# Point mutations in a nanobody modelled against a RelE/ParE family toxin

The starting design was a 119-residue nanobody (VHH) that sat with all three CDR loops against a largely helical face of its target, a type II toxin-antitoxin system RelE/ParE family toxin from Bradyrhizobium.

Target sequence: MGQARAVKVRYTKRALAQIDQVLTYIEARSPQGAGHMRDRIVALIELLETYPHAGRTTTRAYVRRLLVNPHPYLIDYRVTETEIVIMRFRHAARRPPRAR

Starting design: EVQLVESGGGVVQPGRSLRLSCAASGFFIRISIMSWVRQAPGKGLEWIGDIIWFKTIDYNPSLKSLVTISRDDSTNTLYLQMNSLRAEDTAIYYCAKITYYPGIPSRLWGKGTLVTVSS

Here is the predicted structure of the unmutated complex.
Amino acid sequence: MGQARAVKVRYTKRALAQIDQVLTYIEARSPQGAGHMRDRIVALIELLETYPHAGRTTTRAYVRRLLVNPHPYLIDYRVTETEIVIMRFRHAARRPPRAR
Amino acid sequence: EVQLVESGGGVVQPGRSLRLSCAASGFFIRISIMSWVRQAPGKGLEWIGDIIWFKTIDYNPSLKSLVTISRDDSTNTLYLQMNSLRAEDTAIYYCAKITYYPGIPSRLWGKGTLVTVSS
């Protein structure tokens, strides 16, 4: 007997700002490309609703990471029993924060 | 250049419904964070709700049962549906684009449309 479980998605203010900035950047160069990126982000978040642990683990506890193909962007997120928190959205080529 | 033009305001009787439009040009609302805000005479700005790049909508809890925000990506138009209007809903209604660049959130405002709820 299986039960469907609703997993709510939230966004930190940082994640909202980062996604907005990237989509705005792409739109200035390619409005069609911005639309494709937006659709890709939506599809990946819908995937996480079904498979919350699909992302790879990171060096930060409780934080998982998904790659946004075909563009080299990363989604960092945390998952709990009831929600997914989108934490960051950034270019894969950027240097990761130093461990302290 | 980025422009927002609200329309659909006017005089309506209490209890009626009204749909406001916000036509956007110079950018695509489907990849933007958009907002509806109102200002009643002699009062400050009151946030109504936000819509982000996909269907997630956040509403002012005091207004949630009375309003619906939607958009039509094909016409690049944002909508505000208001139901069961009351005299206290009399206000200038603005749409806004929220911009995070250059790192401090700011709003680009439309010119507003006046809604008057009066018998």

Residues are numbered sequentially along each chain. In CDR1, Phe28 lay against target Pro31 and made a backbone hydrogen bond to target Glu27. Binder Arg30 hydrogen-bonded to target Pro31 and Arg38, and binder Ile31 rested among target Leu23, Glu27, Ala34 and Arg38. In CDR2, Trp53 covered target Leu16, Ile19, Leu23 and Arg38, while Phe54 met target Arg38 and Val42. In CDR3, Tyr100 engaged target Ala17 and Asp20, and Tyr101 leaned on target Gln21. Framework Arg71 lay near the similarly charged target Arg38.

All structures and outcomes were computational: prediction, not an assay, decided each verdict. Each trial compared one binder mutation with the working design, the best sequence up to that point.

## Trial 1: tyrosine 100 to phenylalanine

The tyrosine 100 to phenylalanine change was predicted to hurt binding and was dropped. Tyr100 had rested on target Ala17, its backbone hydrogen-bonded to target Asp20. Only a hydroxyl was removed, yet the variant could not be placed reliably, a result these contacts did not explain.

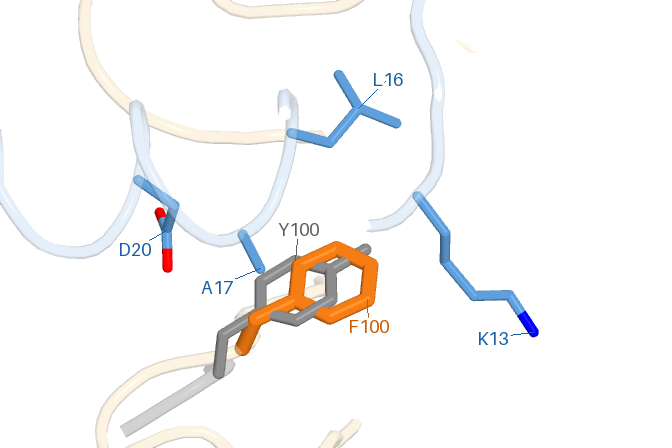
Binder tyrosine 100 (gray) to phenylalanine (orange), with target Lys13, Leu16, Ala17 and Asp20 in blue. In every panel, a dashed line is a polar contact in that particular model; some don't hold up in repeat predictions, and the text doesn't count them.

## Trial 2: tryptophan 53 to leucine

Comparing tryptophan 53 to leucine with the working design, the predicted advantage lay with the working design. The broad indole had spanned target Leu16, Ile19, Leu23 and Arg38. Leucine gave no dependable pose, perhaps because it covered too little of that surface in this version of CDR2.

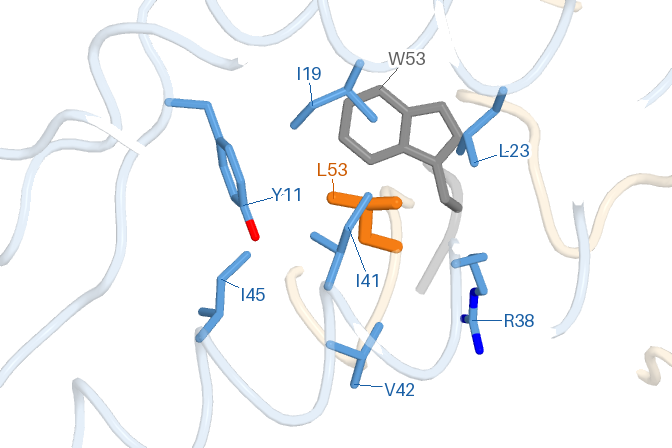
Tryptophan 53 to leucine, with target Tyr11, Ile19, Leu23 and Arg38.

## Trial 3: isoleucine 33 to phenylalanine

The computed effect of isoleucine 33 to phenylalanine on binding was unfavorable, so isoleucine stayed. This CDR1 residue had only grazed target Leu16, and the variant's placement was uncertain. The larger, rigid ring may have lacked room.

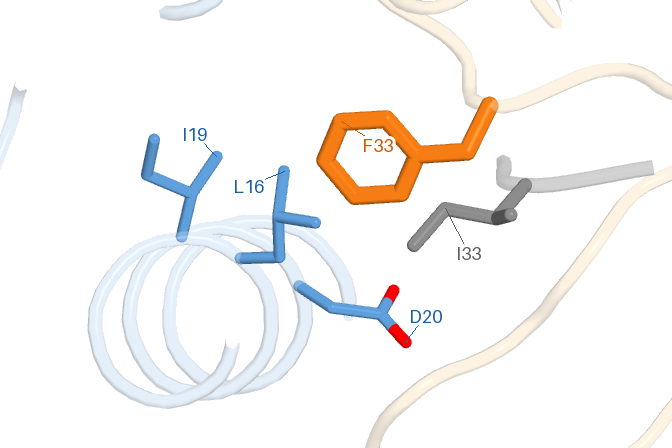
Isoleucine 33 to phenylalanine, with target Leu16, Ile19 and Asp20.

## Trial 4: phenylalanine 28 to alanine

With phenylalanine 28 to alanine, predicted binding improved, and the variant became the working design. Alanine gave up the packing on target Pro31 and the backbone hydrogen bond to target Glu27, which it now only brushed. Elsewhere, binder Ile57 gained contact with target Tyr11. Removing the CDR1 ring may have let the nanobody settle differently.

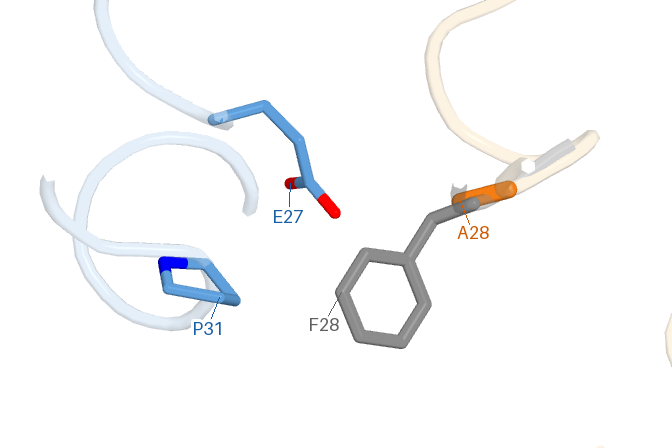
Phenylalanine 28 to alanine, with target Glu27 and Pro31.

## Trial 5: tyrosine 100 to phenylalanine

The tyrosine 100 to phenylalanine variant, now carrying Ala28, was expected to bind less strongly and was set aside. Tyr100 had lain across target Leu16, Ala17 and Asp20, keeping its backbone bond to Asp20. Phenylalanine again left the pose unresolved, although no bond to the hydroxyl had been identified.

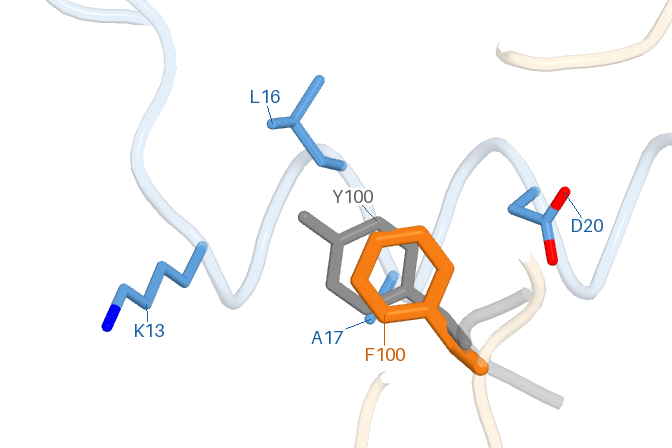
Tyrosine 100 to phenylalanine, with target Lys13, Leu16, Ala17 and Asp20.

## Trial 6: lysine 55 to tyrosine

The lysine 55 to tyrosine change severely hurt predicted binding and was not kept. Lys55, in CDR2, had formed a salt bridge with target Glu49, whereas the variant had no trustworthy pose. Lost charge or added aromatic bulk could have been responsible, and this trial did not separate them.

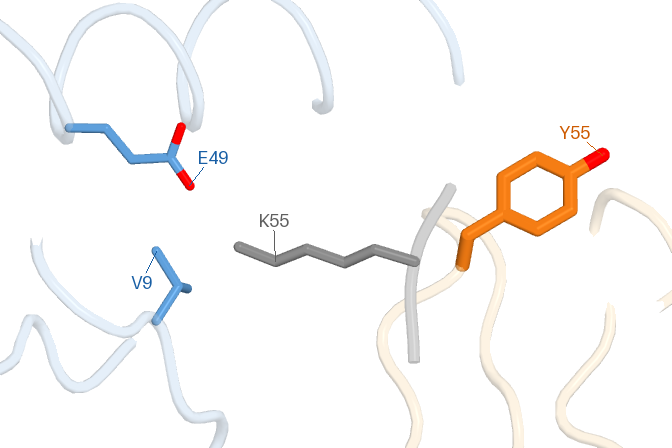
Lysine 55 to tyrosine, with target Val9 and Glu49.

## Trial 7: tyrosine 100 to leucine

Against tyrosine 100 to leucine, the working design held a large predicted advantage. The tyrosine had covered target Leu16, Ala17 and Asp20, and without it the nanobody could not be positioned with confidence. A short, branched side chain may have been a poor substitute for a flat ring along this helix.

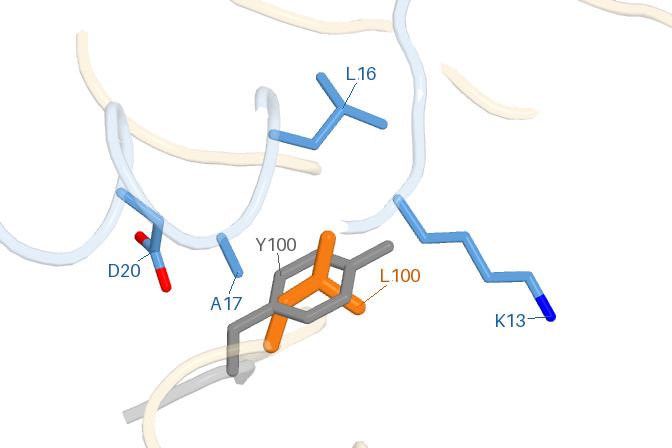
Tyrosine 100 to leucine, with target Lys13, Leu16, Ala17 and Asp20.

## Trial 8: phenylalanine 54 to glycine

The modelled effect of phenylalanine 54 to glycine on binding was strongly favorable, and the mutation was carried forward. Phe54 had pressed against target Val42 and Ile45, while glycine merely skimmed target Arg38. The gains appeared elsewhere: binder Ala28 made a backbone hydrogen bond to target Glu27, binder Arg30 formed a salt bridge with target Asp39, and binder Lys55 reached target Val42.

In exchange, Arg30 lost its bond to the backbone of target Pro31, binder Ile31 left target Leu23, and binder Trp53 stopped packing against target Arg38. Glycine has no side chain and permits unusual backbone angles, and either property may have helped the loops seat better.

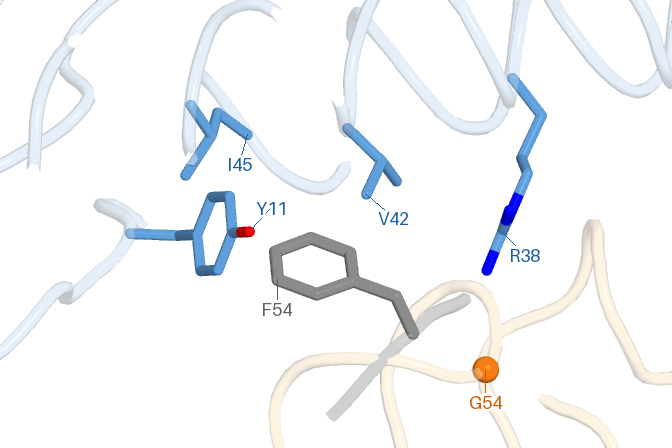
Phenylalanine 54 to glycine, with target Tyr11, Arg38, Val42 and Ile45.

## Trial 9: tyrosine 100 to phenylalanine

With tyrosine 100 to phenylalanine in the Gly54 background, predicted binding held steady, and Tyr100 was retained. Phenylalanine preserved the contacts with target Leu16, Ala17 and Asp20 and added a backbone hydrogen bond to target Gln21. The hydroxyl now appeared dispensable, possibly because the rest of the interface was better seated.

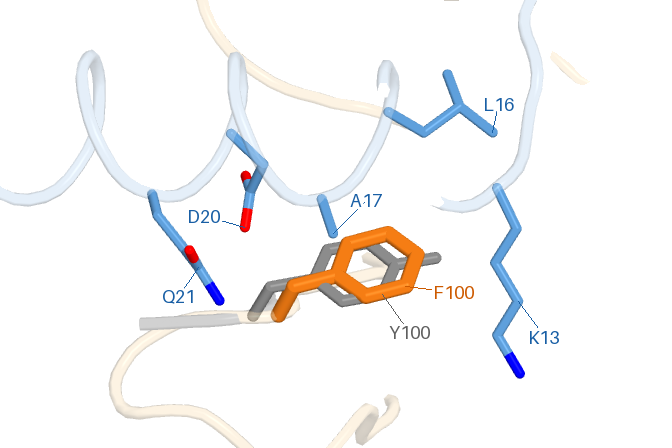
Tyrosine 100 to phenylalanine, with target Leu16, Ala17, Asp20 and Gln21.

## Trial 10: tryptophan 53 to glutamine

The tryptophan 53 to glutamine variant was predicted to bind far less strongly and was discarded. Trp53 had nestled among target Tyr11, Leu16, Ile19 and Leu23, with a backbone hydrogen bond to target Arg38. No reliable pose emerged for glutamine, whose polar amide presumably suited this hydrophobic patch poorly.

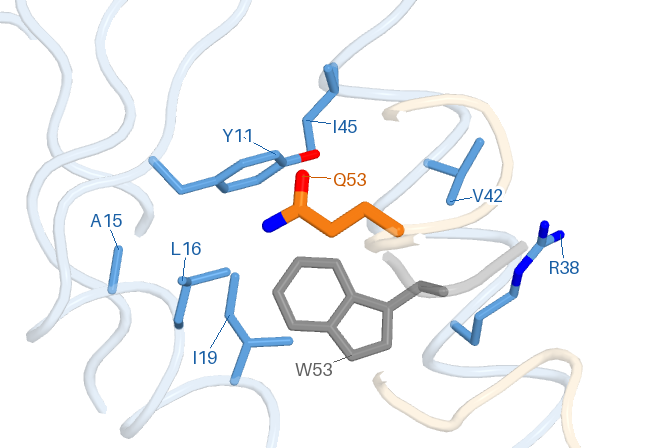
Tryptophan 53 to glutamine, with the variant laid onto the earlier design's pose beside target Tyr11, Leu16, Ile19 and Arg38.

## Trial 11: phenylalanine 27 to histidine

The phenylalanine 27 to histidine change was neutral for predicted binding and was not adopted. Binder Phe27 had scarcely reached target Glu27, whereas histidine lay against it and formed a hydrogen bond. That bond may have done little more than replace bonds to water.

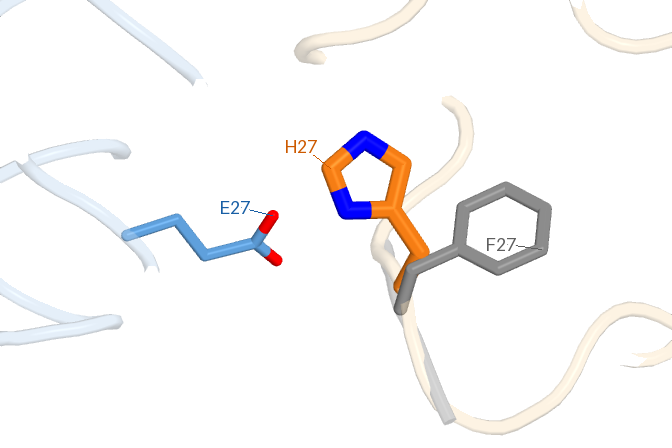
Binder phenylalanine 27 to histidine, with target Glu27.

## Trial 12: tyrosine 101 to valine

Tyrosine 101 to valine tied with the working design in predicted binding, so tyrosine remained. Tyr101 had rested on target Thr24, and valine instead met target Gln21, about a helical turn away. One modest contact apparently replaced another, suggesting that a ring was not essential here.

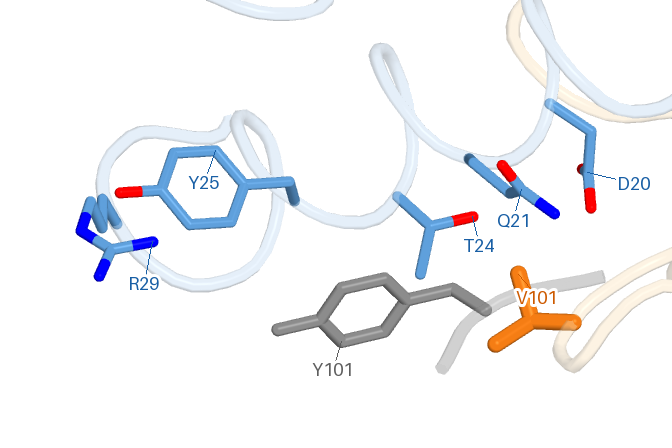
Tyrosine 101 to valine, with target Asp20, Gln21, Thr24 and Tyr25.

## Trial 13: tryptophan 53 to leucine

The computed effect of tryptophan 53 to leucine, now alongside Ala28 and Gly54, was negligible, and Trp53 stayed. Leucine kept target Ile19 and Leu23 and the backbone bond to target Arg38, trading target Tyr11 and Leu16 for Ile41. Together with trials 2 and 10, this suggested that hydrophobic character mattered, while the need for size depended on the surrounding sequence.

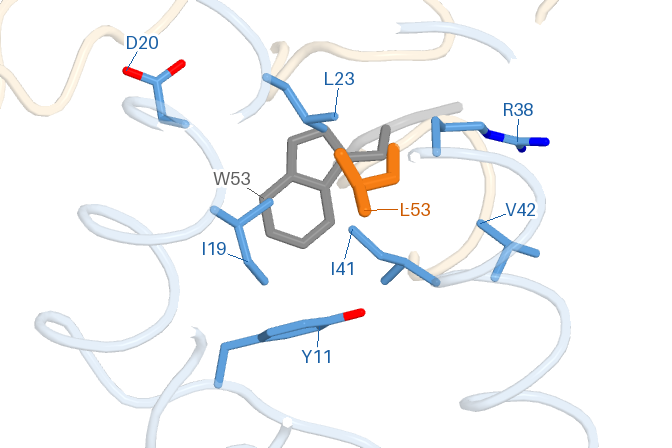
Tryptophan 53 to leucine, with target Tyr11, Ile19, Leu23, Arg38 and Ile41.

## Trial 14: glycine 103 to aspartate

With glycine 103 to aspartate, modelled binding improved, and the mutation joined the working design. Both residues made only glancing contact with target Gln21, but neighboring binder Pro102 gained a backbone hydrogen bond to it. The benefit was plausibly indirect, with a less flexible residue holding CDR3 in a useful shape.

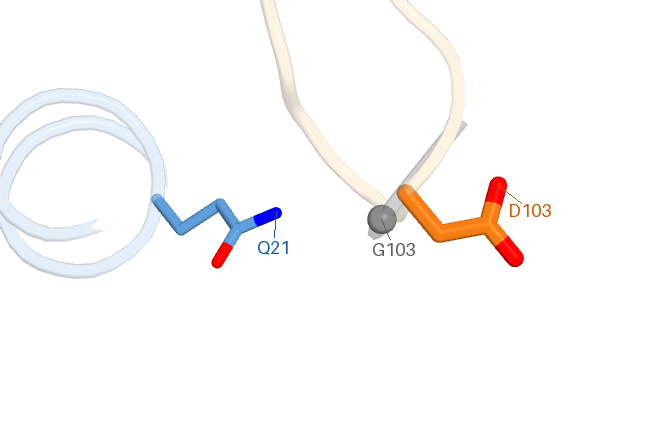
Glycine 103 to aspartate, with target Gln21.

## Trial 15: lysine 55 to valine

The lysine 55 to valine variant was expected to bind about as strongly and was not taken forward. Valine stayed against target Val42 but lost the packing on target Glu46 and the salt bridges to Glu46 and Glu49. A new salt bridge between binder Asp58 and target Lys8 may have compensated. Positive charge was thus dispensable here, hinting that bulk had contributed to the tyrosine result, although the backgrounds differed.

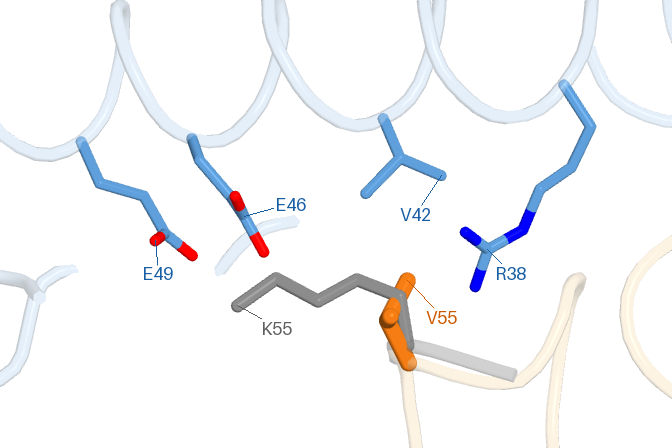
Lysine 55 to valine, with target Val42, Glu46 and Glu49.

## Trial 16: threonine 99 to proline

The threonine 99 to proline change greatly hurt predicted binding and was rejected. Thr99, in CDR3, had hydrogen-bonded to target Asp20. Proline, which cannot donate such a bond, simply lay against target Leu16 and Asp20, and the pose shifted. Binder Arg30 left target Asp39 for Glu27 and the Pro31 backbone, binder Ile31 moved from target Arg38 to Leu23, and binder Ala28 lost its bond to target Glu27. Thr99 may therefore have helped set the whole orientation.

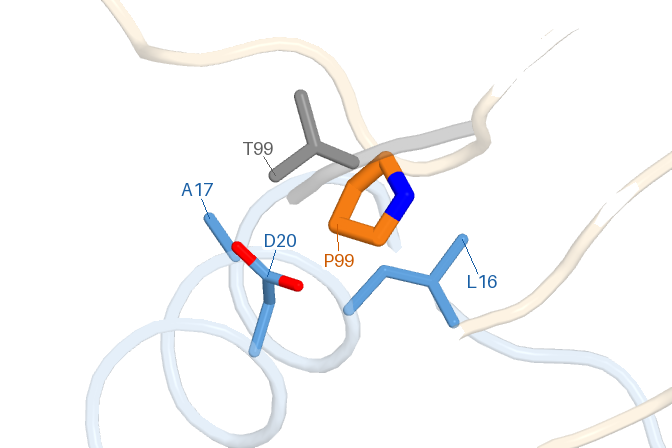
Threonine 99 to proline, with the old binder laid onto the new pose beside target Leu16, Ala17 and Asp20.

## Trial 17: arginine 30 to lysine

Arginine 30 to lysine against the working design was a predicted tie, leaving arginine in place. Lysine preserved the salt bridge to target Asp39 and the backbone bond to the similarly charged target Arg38. It also lay against Arg38, and binder Ile31 regained target Leu23. Either long, positive side chain seemed adequate.

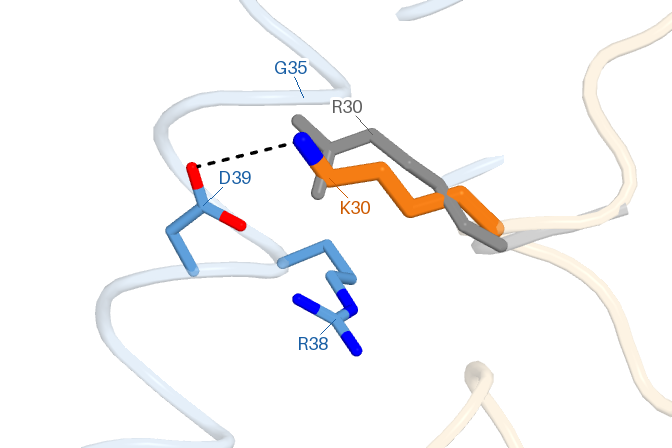
Arginine 30 to lysine, with target Gly35, Arg38 and Asp39.

## Trial 18: threonine 99 to aspartate

The predicted effect of threonine 99 to aspartate on binding was strongly unfavorable, and threonine was kept. The hydrogen bond to target Asp20 gave way to two neighboring negative charges, and the nanobody shifted. Binder Arg30 again swapped target Asp39 for Glu27 and the Pro31 backbone, binder Ile31 met target Leu23, and binder Ala28 lost its bond to target Glu27. Similar shifts from proline and aspartate pointed to the missing Thr99 bond as a shared cause, probably compounded here by repulsion.

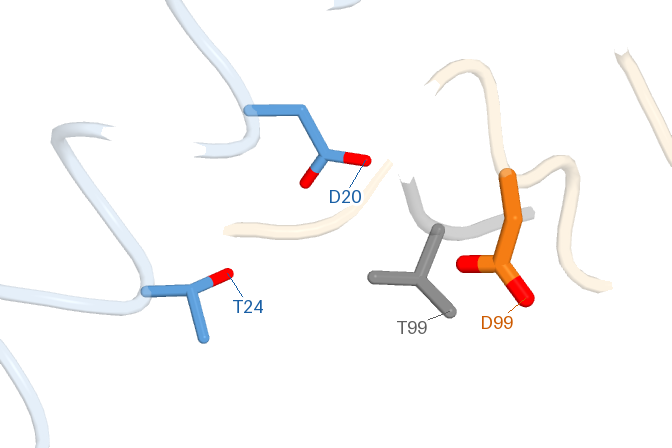
Threonine 99 to aspartate, with target Asp20 and Thr24.

## Trial 19: aspartate 58 to tyrosine

With aspartate 58 to tyrosine, computed binding held steady, and the working design was unchanged. Asp58, in CDR2, had hardly met target Lys8, whereas tyrosine lay on target Arg10 and hydrogen-bonded to the backbone of target Tyr11. Binder Trp53 gained contact with target Asp20 but lost its backbone bond to target Arg38. Binder Lys55 left target Val42, binder Thr56 lost its bond to target Tyr11, and binder Lys64 approached the similarly charged target Lys8. Gains and losses apparently cancelled.

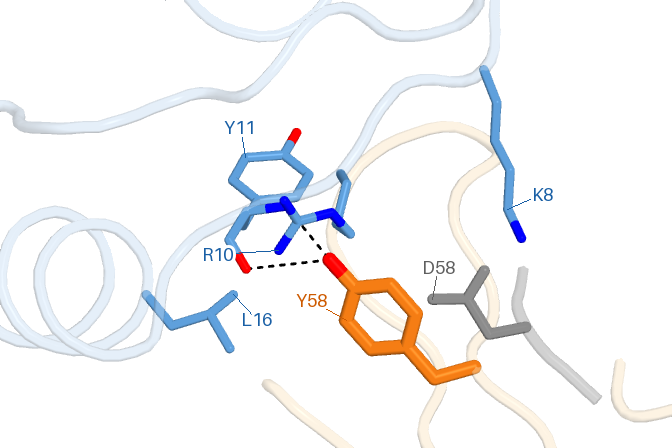
Aspartate 58 to tyrosine, with target Lys8, Arg10, Tyr11 and Leu16.

## The final design: alanine 28, glycine 54 and aspartate 103

The best design combined phenylalanine 28 to alanine, phenylalanine 54 to glycine and glycine 103 to aspartate. It was predicted to bind far better than the starting design, and its interface was modelled with confidence.

Final sequence: EVQLVESGGGVVQPGRSLRLSCAASGFAIRISIMSWVRQAPGKGLEWIGDIIWGKTIDYNPSLKSLVTISRDDSTNTLYLQMNSLRAEDTAIYYCAKITYYPDIPSRLWGKGTLVTVSS

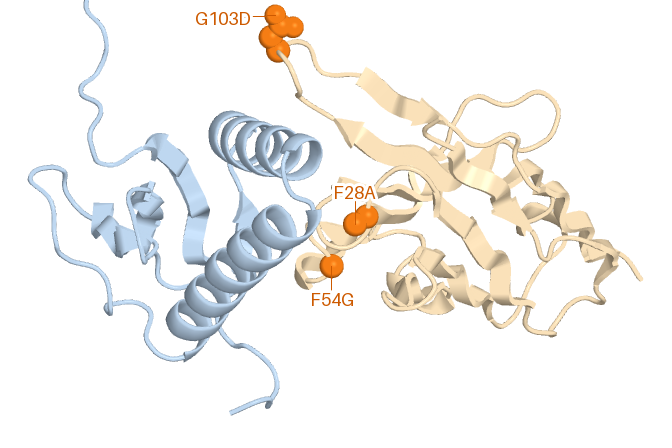
The whole final complex, with the target pale blue, the binder pale orange and the side chains that differ from the start as orange spheres.

## What the predictions favored against this target

The predictions favored a hydrophobic side chain at binder position 53, against target Ile19 and Leu23, with tryptophan also reaching target Tyr11 and Leu16. In CDR3, they favored threonine at 99 as a hydrogen-bond partner for target Asp20, and an aromatic ring at 100 along target Leu16 and Ala17. Tryptophan at 53 and tyrosine at 100 were the safer choices, since leucine and phenylalanine, respectively, matched them only in a design carrying Ala28 and Gly54.

Around this core, arginine or lysine at binder position 30 paired with target Asp39, and binder Ile31 rested on target Glu27, Ala34 and Arg38. Small residues were preferred to phenylalanine at binder positions 28 and 54, and aspartate to glycine at 103, each apparently acting through contacts made by other residues. Binder positions 27, 58 and 101 each tolerated the one alternative tried, and 55 accepted lysine or valine.

The changes to avoid, according to the predictions, were polar glutamine at binder position 53, proline or aspartate at 99, leucine at 100, and the bulky rings of phenylalanine at 33 and tyrosine at 55.